The starting design is a nanobody against a DUF2442 domain-containing protein from Bacillota. Its CDR3 runs alongside a target strand and reaches a neighbouring helix, while its framework rests on the sheet. All structures and binding outcomes here are computed, with nothing measured.

Target: MLRITRVDIVDDWTLDIELSNGHLILFDTRRLLETAPGYGILRKNEVLTRPRTDGQNIFWQDGPRLTLEEIMALLNRQGDNER

Starting nanobody, numbered sequentially: EVQLVESGGGLVQPGGSLRLSCAASGRTFSIPFMAWYRQAPGKGRELVAGIFSDGRILYADSVKGRFTISRDNAKNTLYLQMNSLRPEDTAVYYCAAFVYLGPGGGGFALESRPYWGQGTLVTVSS

Predicted starting complex, target first:
Amino acid sequence: MLRITRVDIVDDWTLDIELSNGHLILFDTRRLLETAPGYGILRKNEVLTRPRTDGQNIFWQDGPRLTLEEIMALLNRQGDNER
Amino acid sequence: EVQLVESGGGLVQPGGSLRLSCAASGRTFSIPFMAWYRQAPGKGRELVAGIFSDGRILYADSVKGRFTISRDNAKNTLYLQMNSLRPEDTAVYYCAAFVYLGPGGGGFALESRPYWGQGTLVTVSS
């Protein structure tokens, strides 16, 4: 079962996510912050810089929660739109 | 297939400097993304700095202004200049090479299983 084993923030807005199969995801959150309702609170540096994980989700205190499925879907949409 | 060999670790006093090198071999083309990760005893691995073949650079907040990542594409060699070292920088430092970029195409997101070196120990202690 694929799990999130680590999440960190780099360069203020990029998530470094490690998965249980050894894959790493570097996810630049700036487009998400610009377009998705409910993510505006992450623009505060203190909130965005403190991502947490329970193995299935990435979440922020007083902020949104993202499942691994949602993260992978966001990555696939970004890949489909960028050529 | 890529093999990575790190060097330059050692024991240094707080405030000191070290320069890490990572030589990549086994590939004739530019590696899209290379990075330094570190792992302190009892802690998870964390990204320290990364550099794309097009020159874009990422730094962890904890090292900005103190560390400088660079690469020599002709030699496929990655460097990390570490200045103003602190005890909390003590860790095994690993070189990582992302030889392909998964979904997201290397723009603002990537997914890949990187190749890893065996690591070089940096100890910062008075």

Binder residues Phe108, Leu110 and Ser112 pair backbone to backbone with target Asp28, Leu26 and Leu24. In the framework, Tyr37 hydrogen-bonds to target Asp16, and Lys64 forms salt bridges with target Asp11 and Asp12.

## Round 1

In terms of predicted binding, A109L+S112M is an improvement over the start and becomes the running best. Binder Ala109 touches target Phe27 and Leu75; leucine also reaches Leu74, and its backbone bonds to Gln78. Met112 keeps the strand pairing and adds contact with target Leu26. Extra hydrophobic burial probably outweighs a few lost contacts nearby, though neither change is isolated.

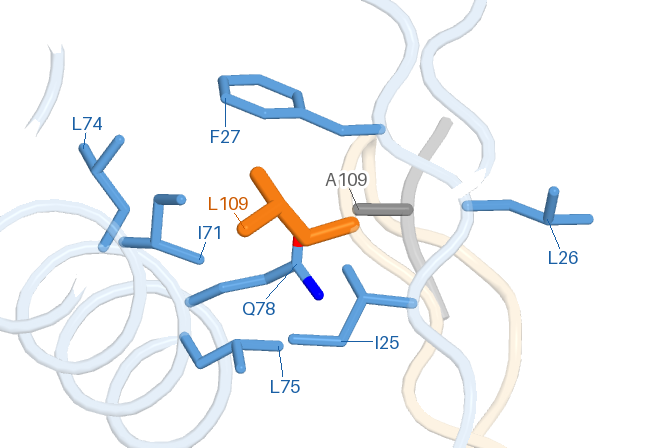
A109L near target Phe27, Leu74 and Leu75, with the old side chain gray, the new one orange and target residues blue. The close-ups each come from a single predicted structure, whose polar contacts are dashed; a bond that most other predictions lack is treated as absent in the text.

## Round 2

Under F108N+L110I, modelled binding is better, and both changes carry forward. The backbone bonds to target Asp28, Gln78 and Leu26 persist, while Phe108's contact with target Arg31 goes. The contacts don't explain the gain, though isoleucine's preference for strands may contribute.

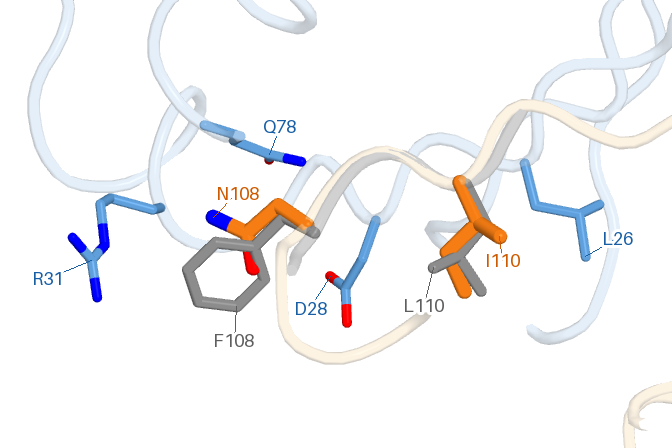
F108N+L110I beside target Leu26, Asp28, Arg31 and Gln78.

## Round 3

Computed for F98L+P103H: essentially unaltered binding, so the running best stays. Leu98 covers target Leu24 as phenylalanine does. His103 gives up proline's contacts with target Gly79 and Glu82, and two backbone bonds to target Gln78 disappear, suggesting some tolerance at this end of the helix.

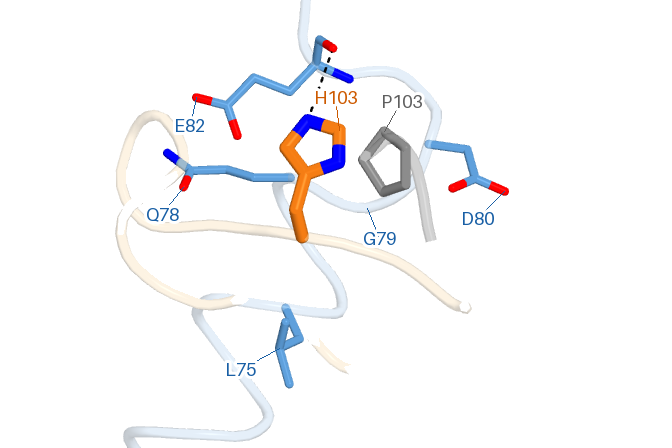
P103H near target Gln78, Gly79 and Glu82, with the old binder laid onto the new pose.

## Round 4

Set against the running best, P103A+N108G+L109A+I110F is predicted to be far inferior. Binder positions 103, 108 and 109 lose stable contact, and Phe110 no longer pairs with target Leu26. A flexible glycine beside a shortened hydrophobic anchor plausibly loosens the whole segment.

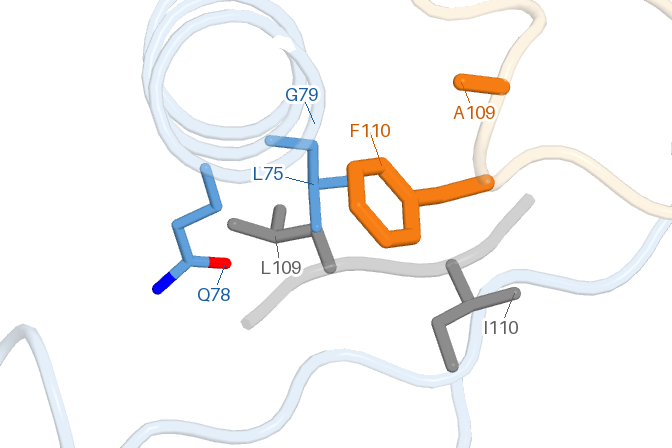
L109A+I110F near target Leu75, Gln78 and Gly79, with the old binder laid onto the new pose.

## Round 5

For expected binding, I57R+I110T is a large step backward. Binder position 57 only grazes target Asp11 either way. Thr110 loses the backbone bond to target Leu26 and meets Leu75 instead, suggesting a displaced strand. Threonine branches like isoleucine but is smaller and more polar, so branching alone may be insufficient.

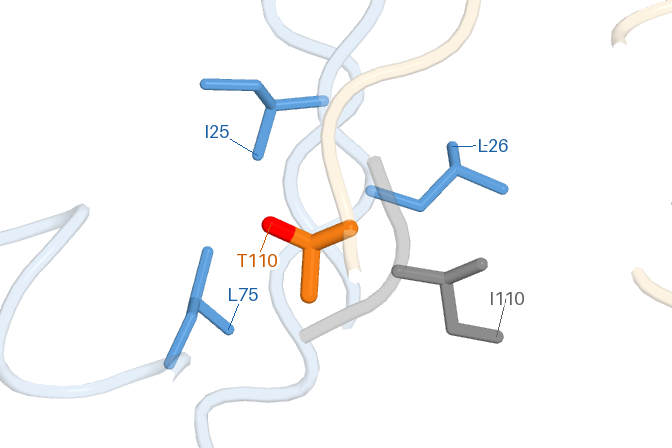
I110T with target Ile25, Leu26 and Leu75.

## Round 6

Under R56D+L58Y+Y59E+L101W, predicted binding is far worse. The variant cannot be placed reliably, so its contacts are unknown. In the running best, binder Arg56 forms a salt bridge with target Asp28, and Tyr59 pairs with the backbone of target Asp11. Putting acids beside both aspartates could cause repulsion.

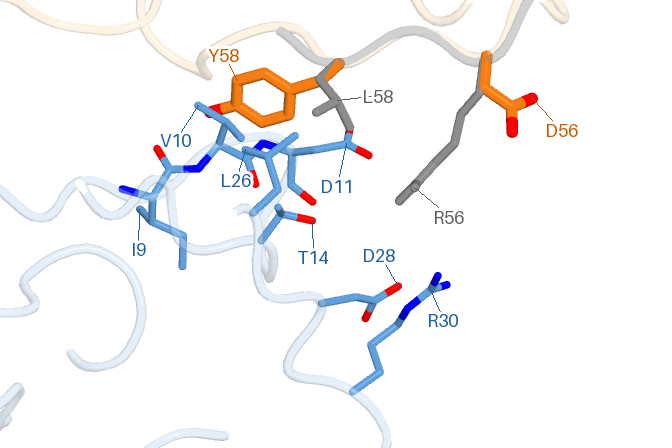
L58Y+R56D near target Asp11, Asp28 and Arg30, with the variant laid onto the earlier pose.

## Round 7

Computed for N108S+P114D: much weaker binding, again without a trustworthy pose. Binder Asn108 bonds through its backbone, which serine could also do. Pro114 lies against target Gly22 and Leu24, so trading its rigid, nonpolar ring for a charge seems the likelier problem.

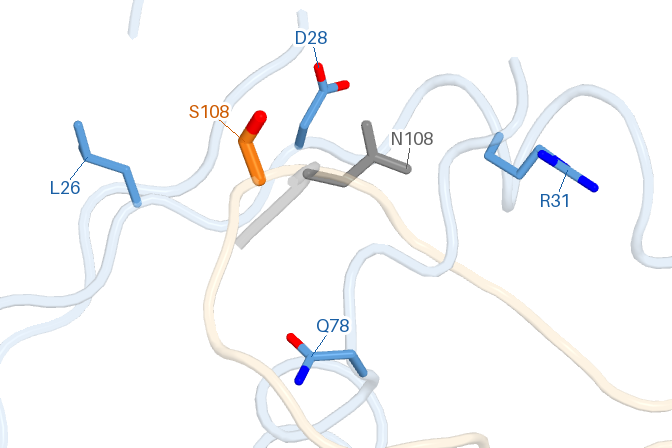
N108S beside target Asp28, Arg31 and Gln78.

## Round 8

The F98L+G104S+E111L+R113K variant is superior in modelled binding, and all four changes enter the running best. Leu111 gives up glutamate's hydrogen bond to target His23 but stays against Ile25 and Leu75. Removing a charge from that greasy patch is a plausible benefit. Binder positions 98, 104 and 113 keep their contacts, with target Leu24, Glu82 (faintly) and His23 respectively.

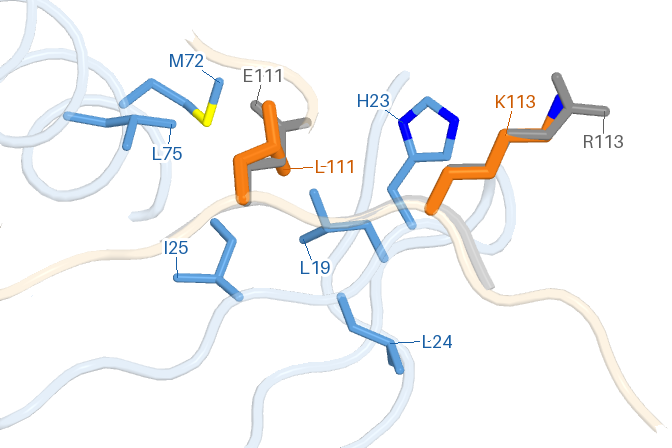
E111L+R113K among target His23, Ile25 and Leu75.

## Round 9

In predicted binding, L98I+I110D falls far behind the running best. Ile98 only skims target Leu24, and binder Pro114 loses target Gly22. Asp110 keeps its backbone bond but places a charge near the target's nonpolar Leu26. Poorer packing and the cost of shedding water from that charge could both matter.

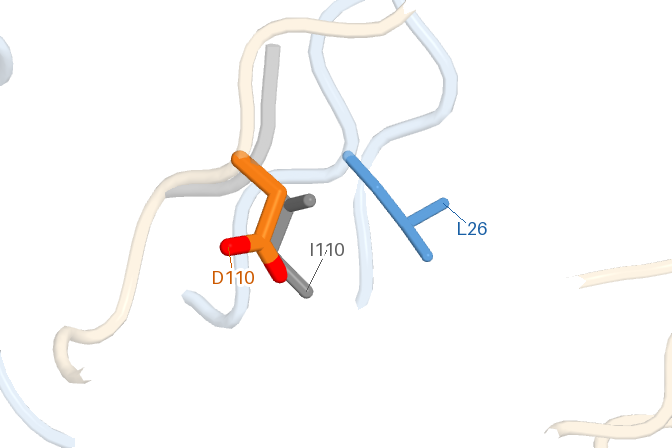
I110D beside target Leu26.

## Round 10

Under L98W+L109F, binding is expected to be much worse. Both rings add contacts: Trp98 bonds to the backbone of target Gly22, and Phe109 reaches target Ile71. However, binder Tyr37 trades target Asp16 for Arg6 and Glu18, and binder Phe33 moves from target Leu26 to Leu24. The added bulk may disturb the fit across the sheet.

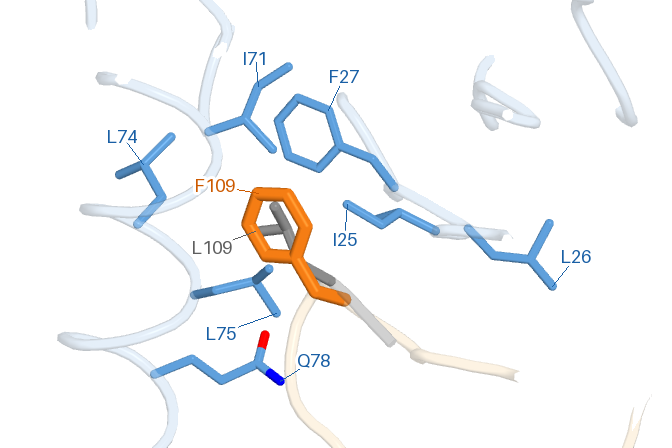
L109F among target Phe27, Ile71, Leu74 and Leu75.

## Round 11

Computed for N108L+M112G: weaker binding. Leu108 enters the hydrophobic pocket between target Phe27 and the helix, while binder Gly107 takes over the pairing with target Asp28. The loop seems to slip by one residue there, so a polar side chain at 108 may help hold the register. Gly112 also loses methionine's contact with target Leu26.

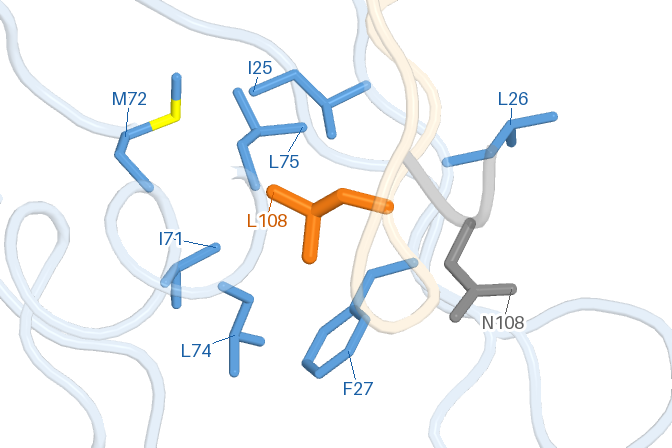
N108L near target Phe27, Ile71 and Leu75, with the old binder laid onto the new pose.

## Round 12

Compared with the running best, G107E+L111K shows inferior predicted binding. Glu107 merely brushes target Arg31. Lys111 touches target His23, Ile25 and Leu75, but returns a charge to that largely nonpolar patch, which may be costly. Binder Lys64 also loses its salt bridge to target Asp12.

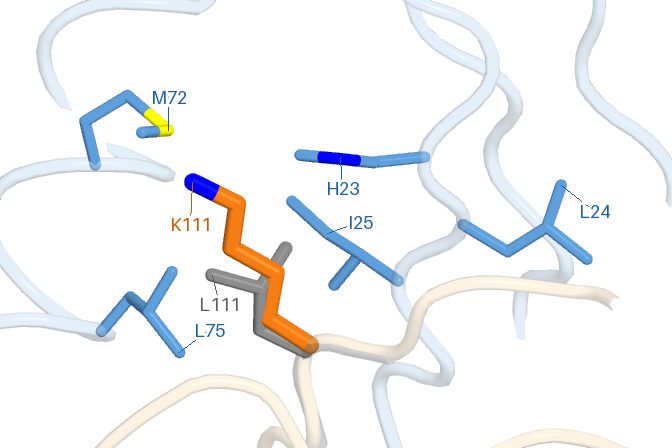
L111K beside target His23, Ile25 and Leu75.

## Round 13

In terms of modelled binding, L58Y+G107N is a step backward. Tyr58 adds target Thr14 and Leu26 to its contacts, and Asn107 settles against target Gln78. Yet binder Tyr59 and Lys64 lose their bonds to target Asp11 and Asp12 respectively. Those polar links may be worth more than the new packing.

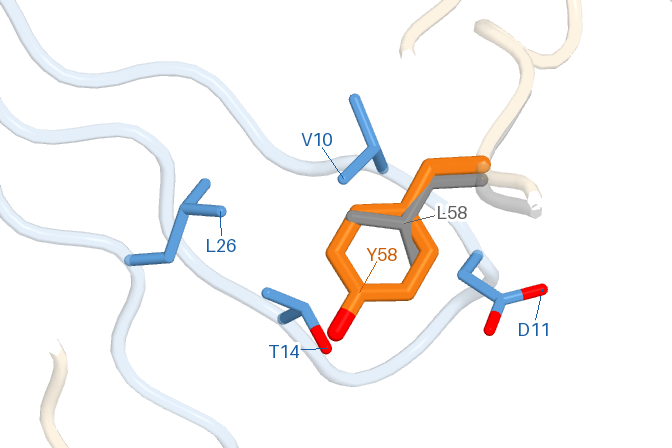
L58Y with target Val10, Asp11, Thr14 and Leu26.

## Round 14

Under L98E+S104N+L109V+K113L, computed binding is far worse. The pose shifts: Glu98 leaves target Leu24, Val109 exits the pocket to pair with target Asp28, and Leu113 loses target His23. Asn104 makes no lasting contact. A charge at one hydrophobic anchor and a shorter side chain at another probably combine to unseat the loop.

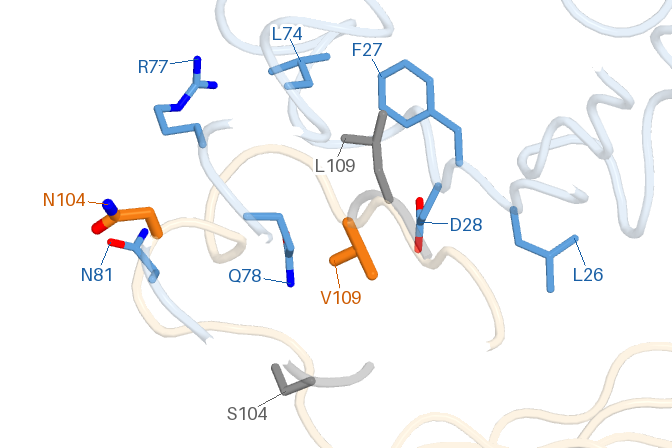
L109V+S104N near target Phe27, Asp28, Leu74 and Gln78.

## Round 15

Computed for N108K+L109I: about the same binding, so neither change is kept. Lys108 adds a salt bridge to target Asp28 but also approaches the positive Arg30. Ile109 keeps most pocket contacts while losing target Ile25. The gains and losses may cancel.

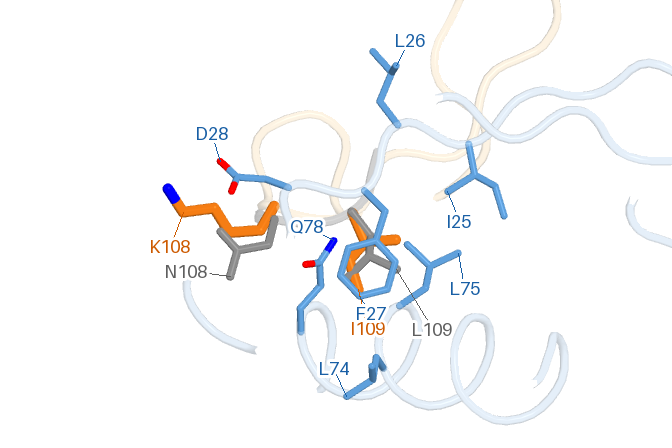
L109I+N108K beside target Phe27, Asp28 and Leu75.

## Round 16

Against the running best, S53G+L109A+I110F+M112G is predicted to bind less well. The strand pairing survives, but Ala109 loses target Ile25 and Leu74. Phe110 gains side-chain contact with target Leu26 as Gly112 gives it up, and binder position 53 stays off the interface. An underfilled pocket is a likely contributor.

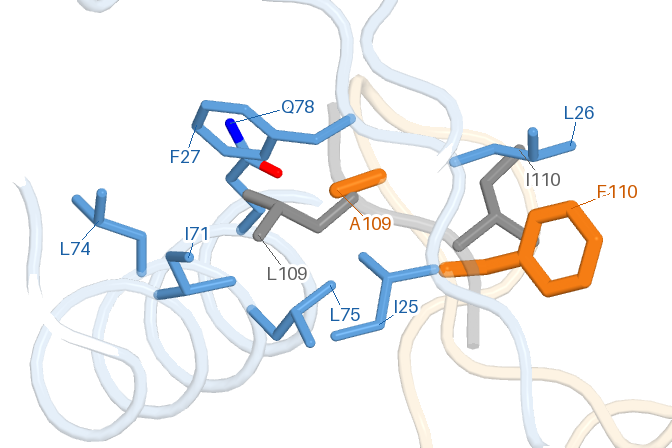
L109A+I110F with target Ile25, Leu26, Phe27 and Leu74.

## Round 17

For predicted binding, F33Y+F52M+S104W+L109Y is a major setback. Contacts at binder positions 33, 52 and 104 hardly change, while Tyr109 loses target Ile25 and leans on Gln78. Its large, hydroxyl-bearing ring may suit the pocket poorly, but the contacts don't explain so large a drop.

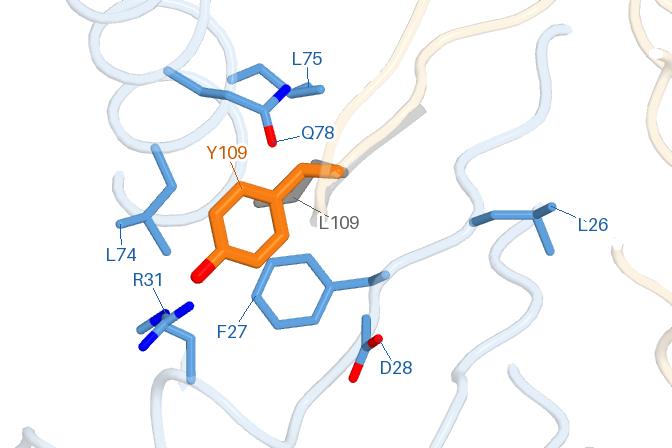
L109Y near target Phe27, Leu74, Leu75 and Gln78.

## Round 18

Under S104M+G106A+L111I+P114G, modelled binding is much worse. Binder positions 104 and 106 remain peripheral, and Ile111 retains target Ile25 and Leu75 while adding His23. Gly114 loses proline's hold on target Gly22 and Leu24, making lost packing and rigidity the leading suspects.

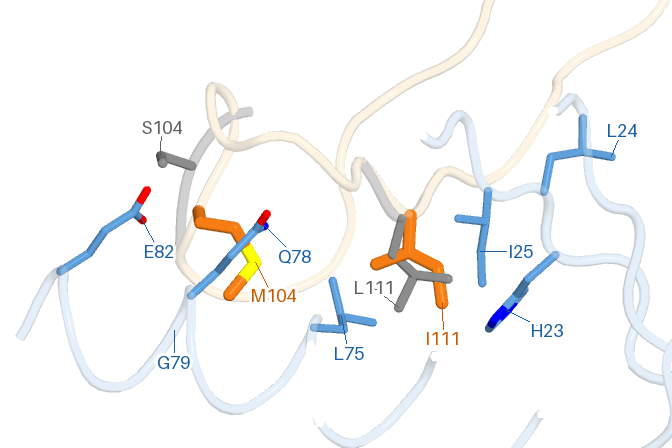
L111I+S104M with target His23, Ile25, Leu75 and Glu82.

## Round 19

The G107Y+L109W variant is set against the running best, and its predicted binding is far inferior. Tyr107 scarcely meets target Gln78. Trp109 keeps leucine's contacts and extends to target Leu66 and Ile71. The contacts alone don't explain the loss; the indole may crowd the pocket, or the loop may need glycine's flexibility at 107.

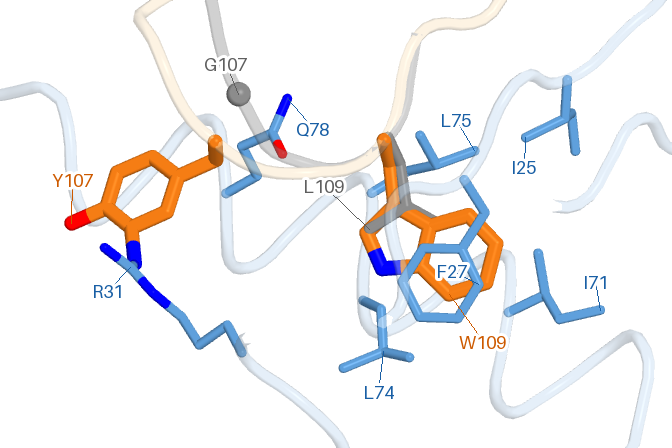
L109W+G107Y among target Phe27, Ile71, Leu75 and Gln78.

## What this target wants

The best design comes from round 8 and is predicted to bind far better than the start, with a confidently modelled interface. It carries F98L+G104S+F108N+A109L+L110I+E111L+S112M+R113K.

Final sequence: EVQLVESGGGLVQPGGSLRLSCAASGRTFSIPFMAWYRQAPGKGRELVAGIFSDGRILYADSVKGRFTISRDNAKNTLYLQMNSLRPEDTAVYYCAALVYLGPSGGGNLILMKPYWGQGTLVTVSS

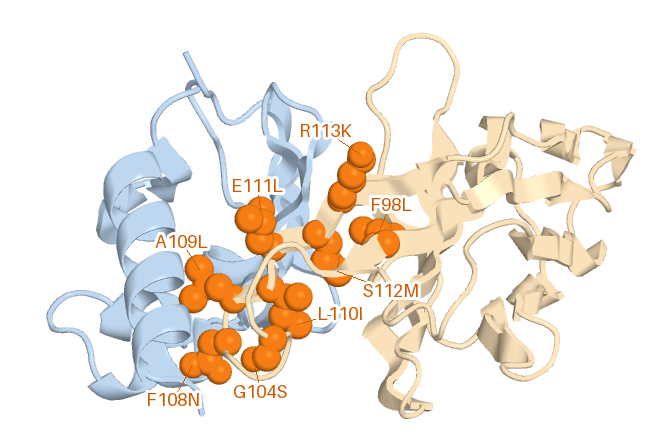
The final complex, with the target pale blue, the binder pale orange and side chains that differ from the start as orange spheres.

The predictions favor a CDR3 that extends the target's sheet, with binder positions 108, 110 and 112 pairing to target Asp28, Leu26 and Leu24. Since every round combines changes, individual preferences remain inferences. Position 108 appears to suit a polar residue, 110 isoleucine and 112 methionine. Medium aliphatic side chains at 109 and 111 cover the target patch formed by Ile25, Phe27, Leu74 and Leu75.

Around that strand, the favored design keeps binder Leu98 and Pro114 against target Leu24, Tyr37 bonded to target Asp16, and Tyr59 and Lys64 on the target's Asp11–Asp12 loop. The predictions argue against aromatic or undersized residues at binder position 109, polar or charged ones at 98, 110 and 111, replacing Pro114, and adding acids near the target's aspartates. Extra contacts tend not to pay when the strand register or the surrounding polar bonds are lost.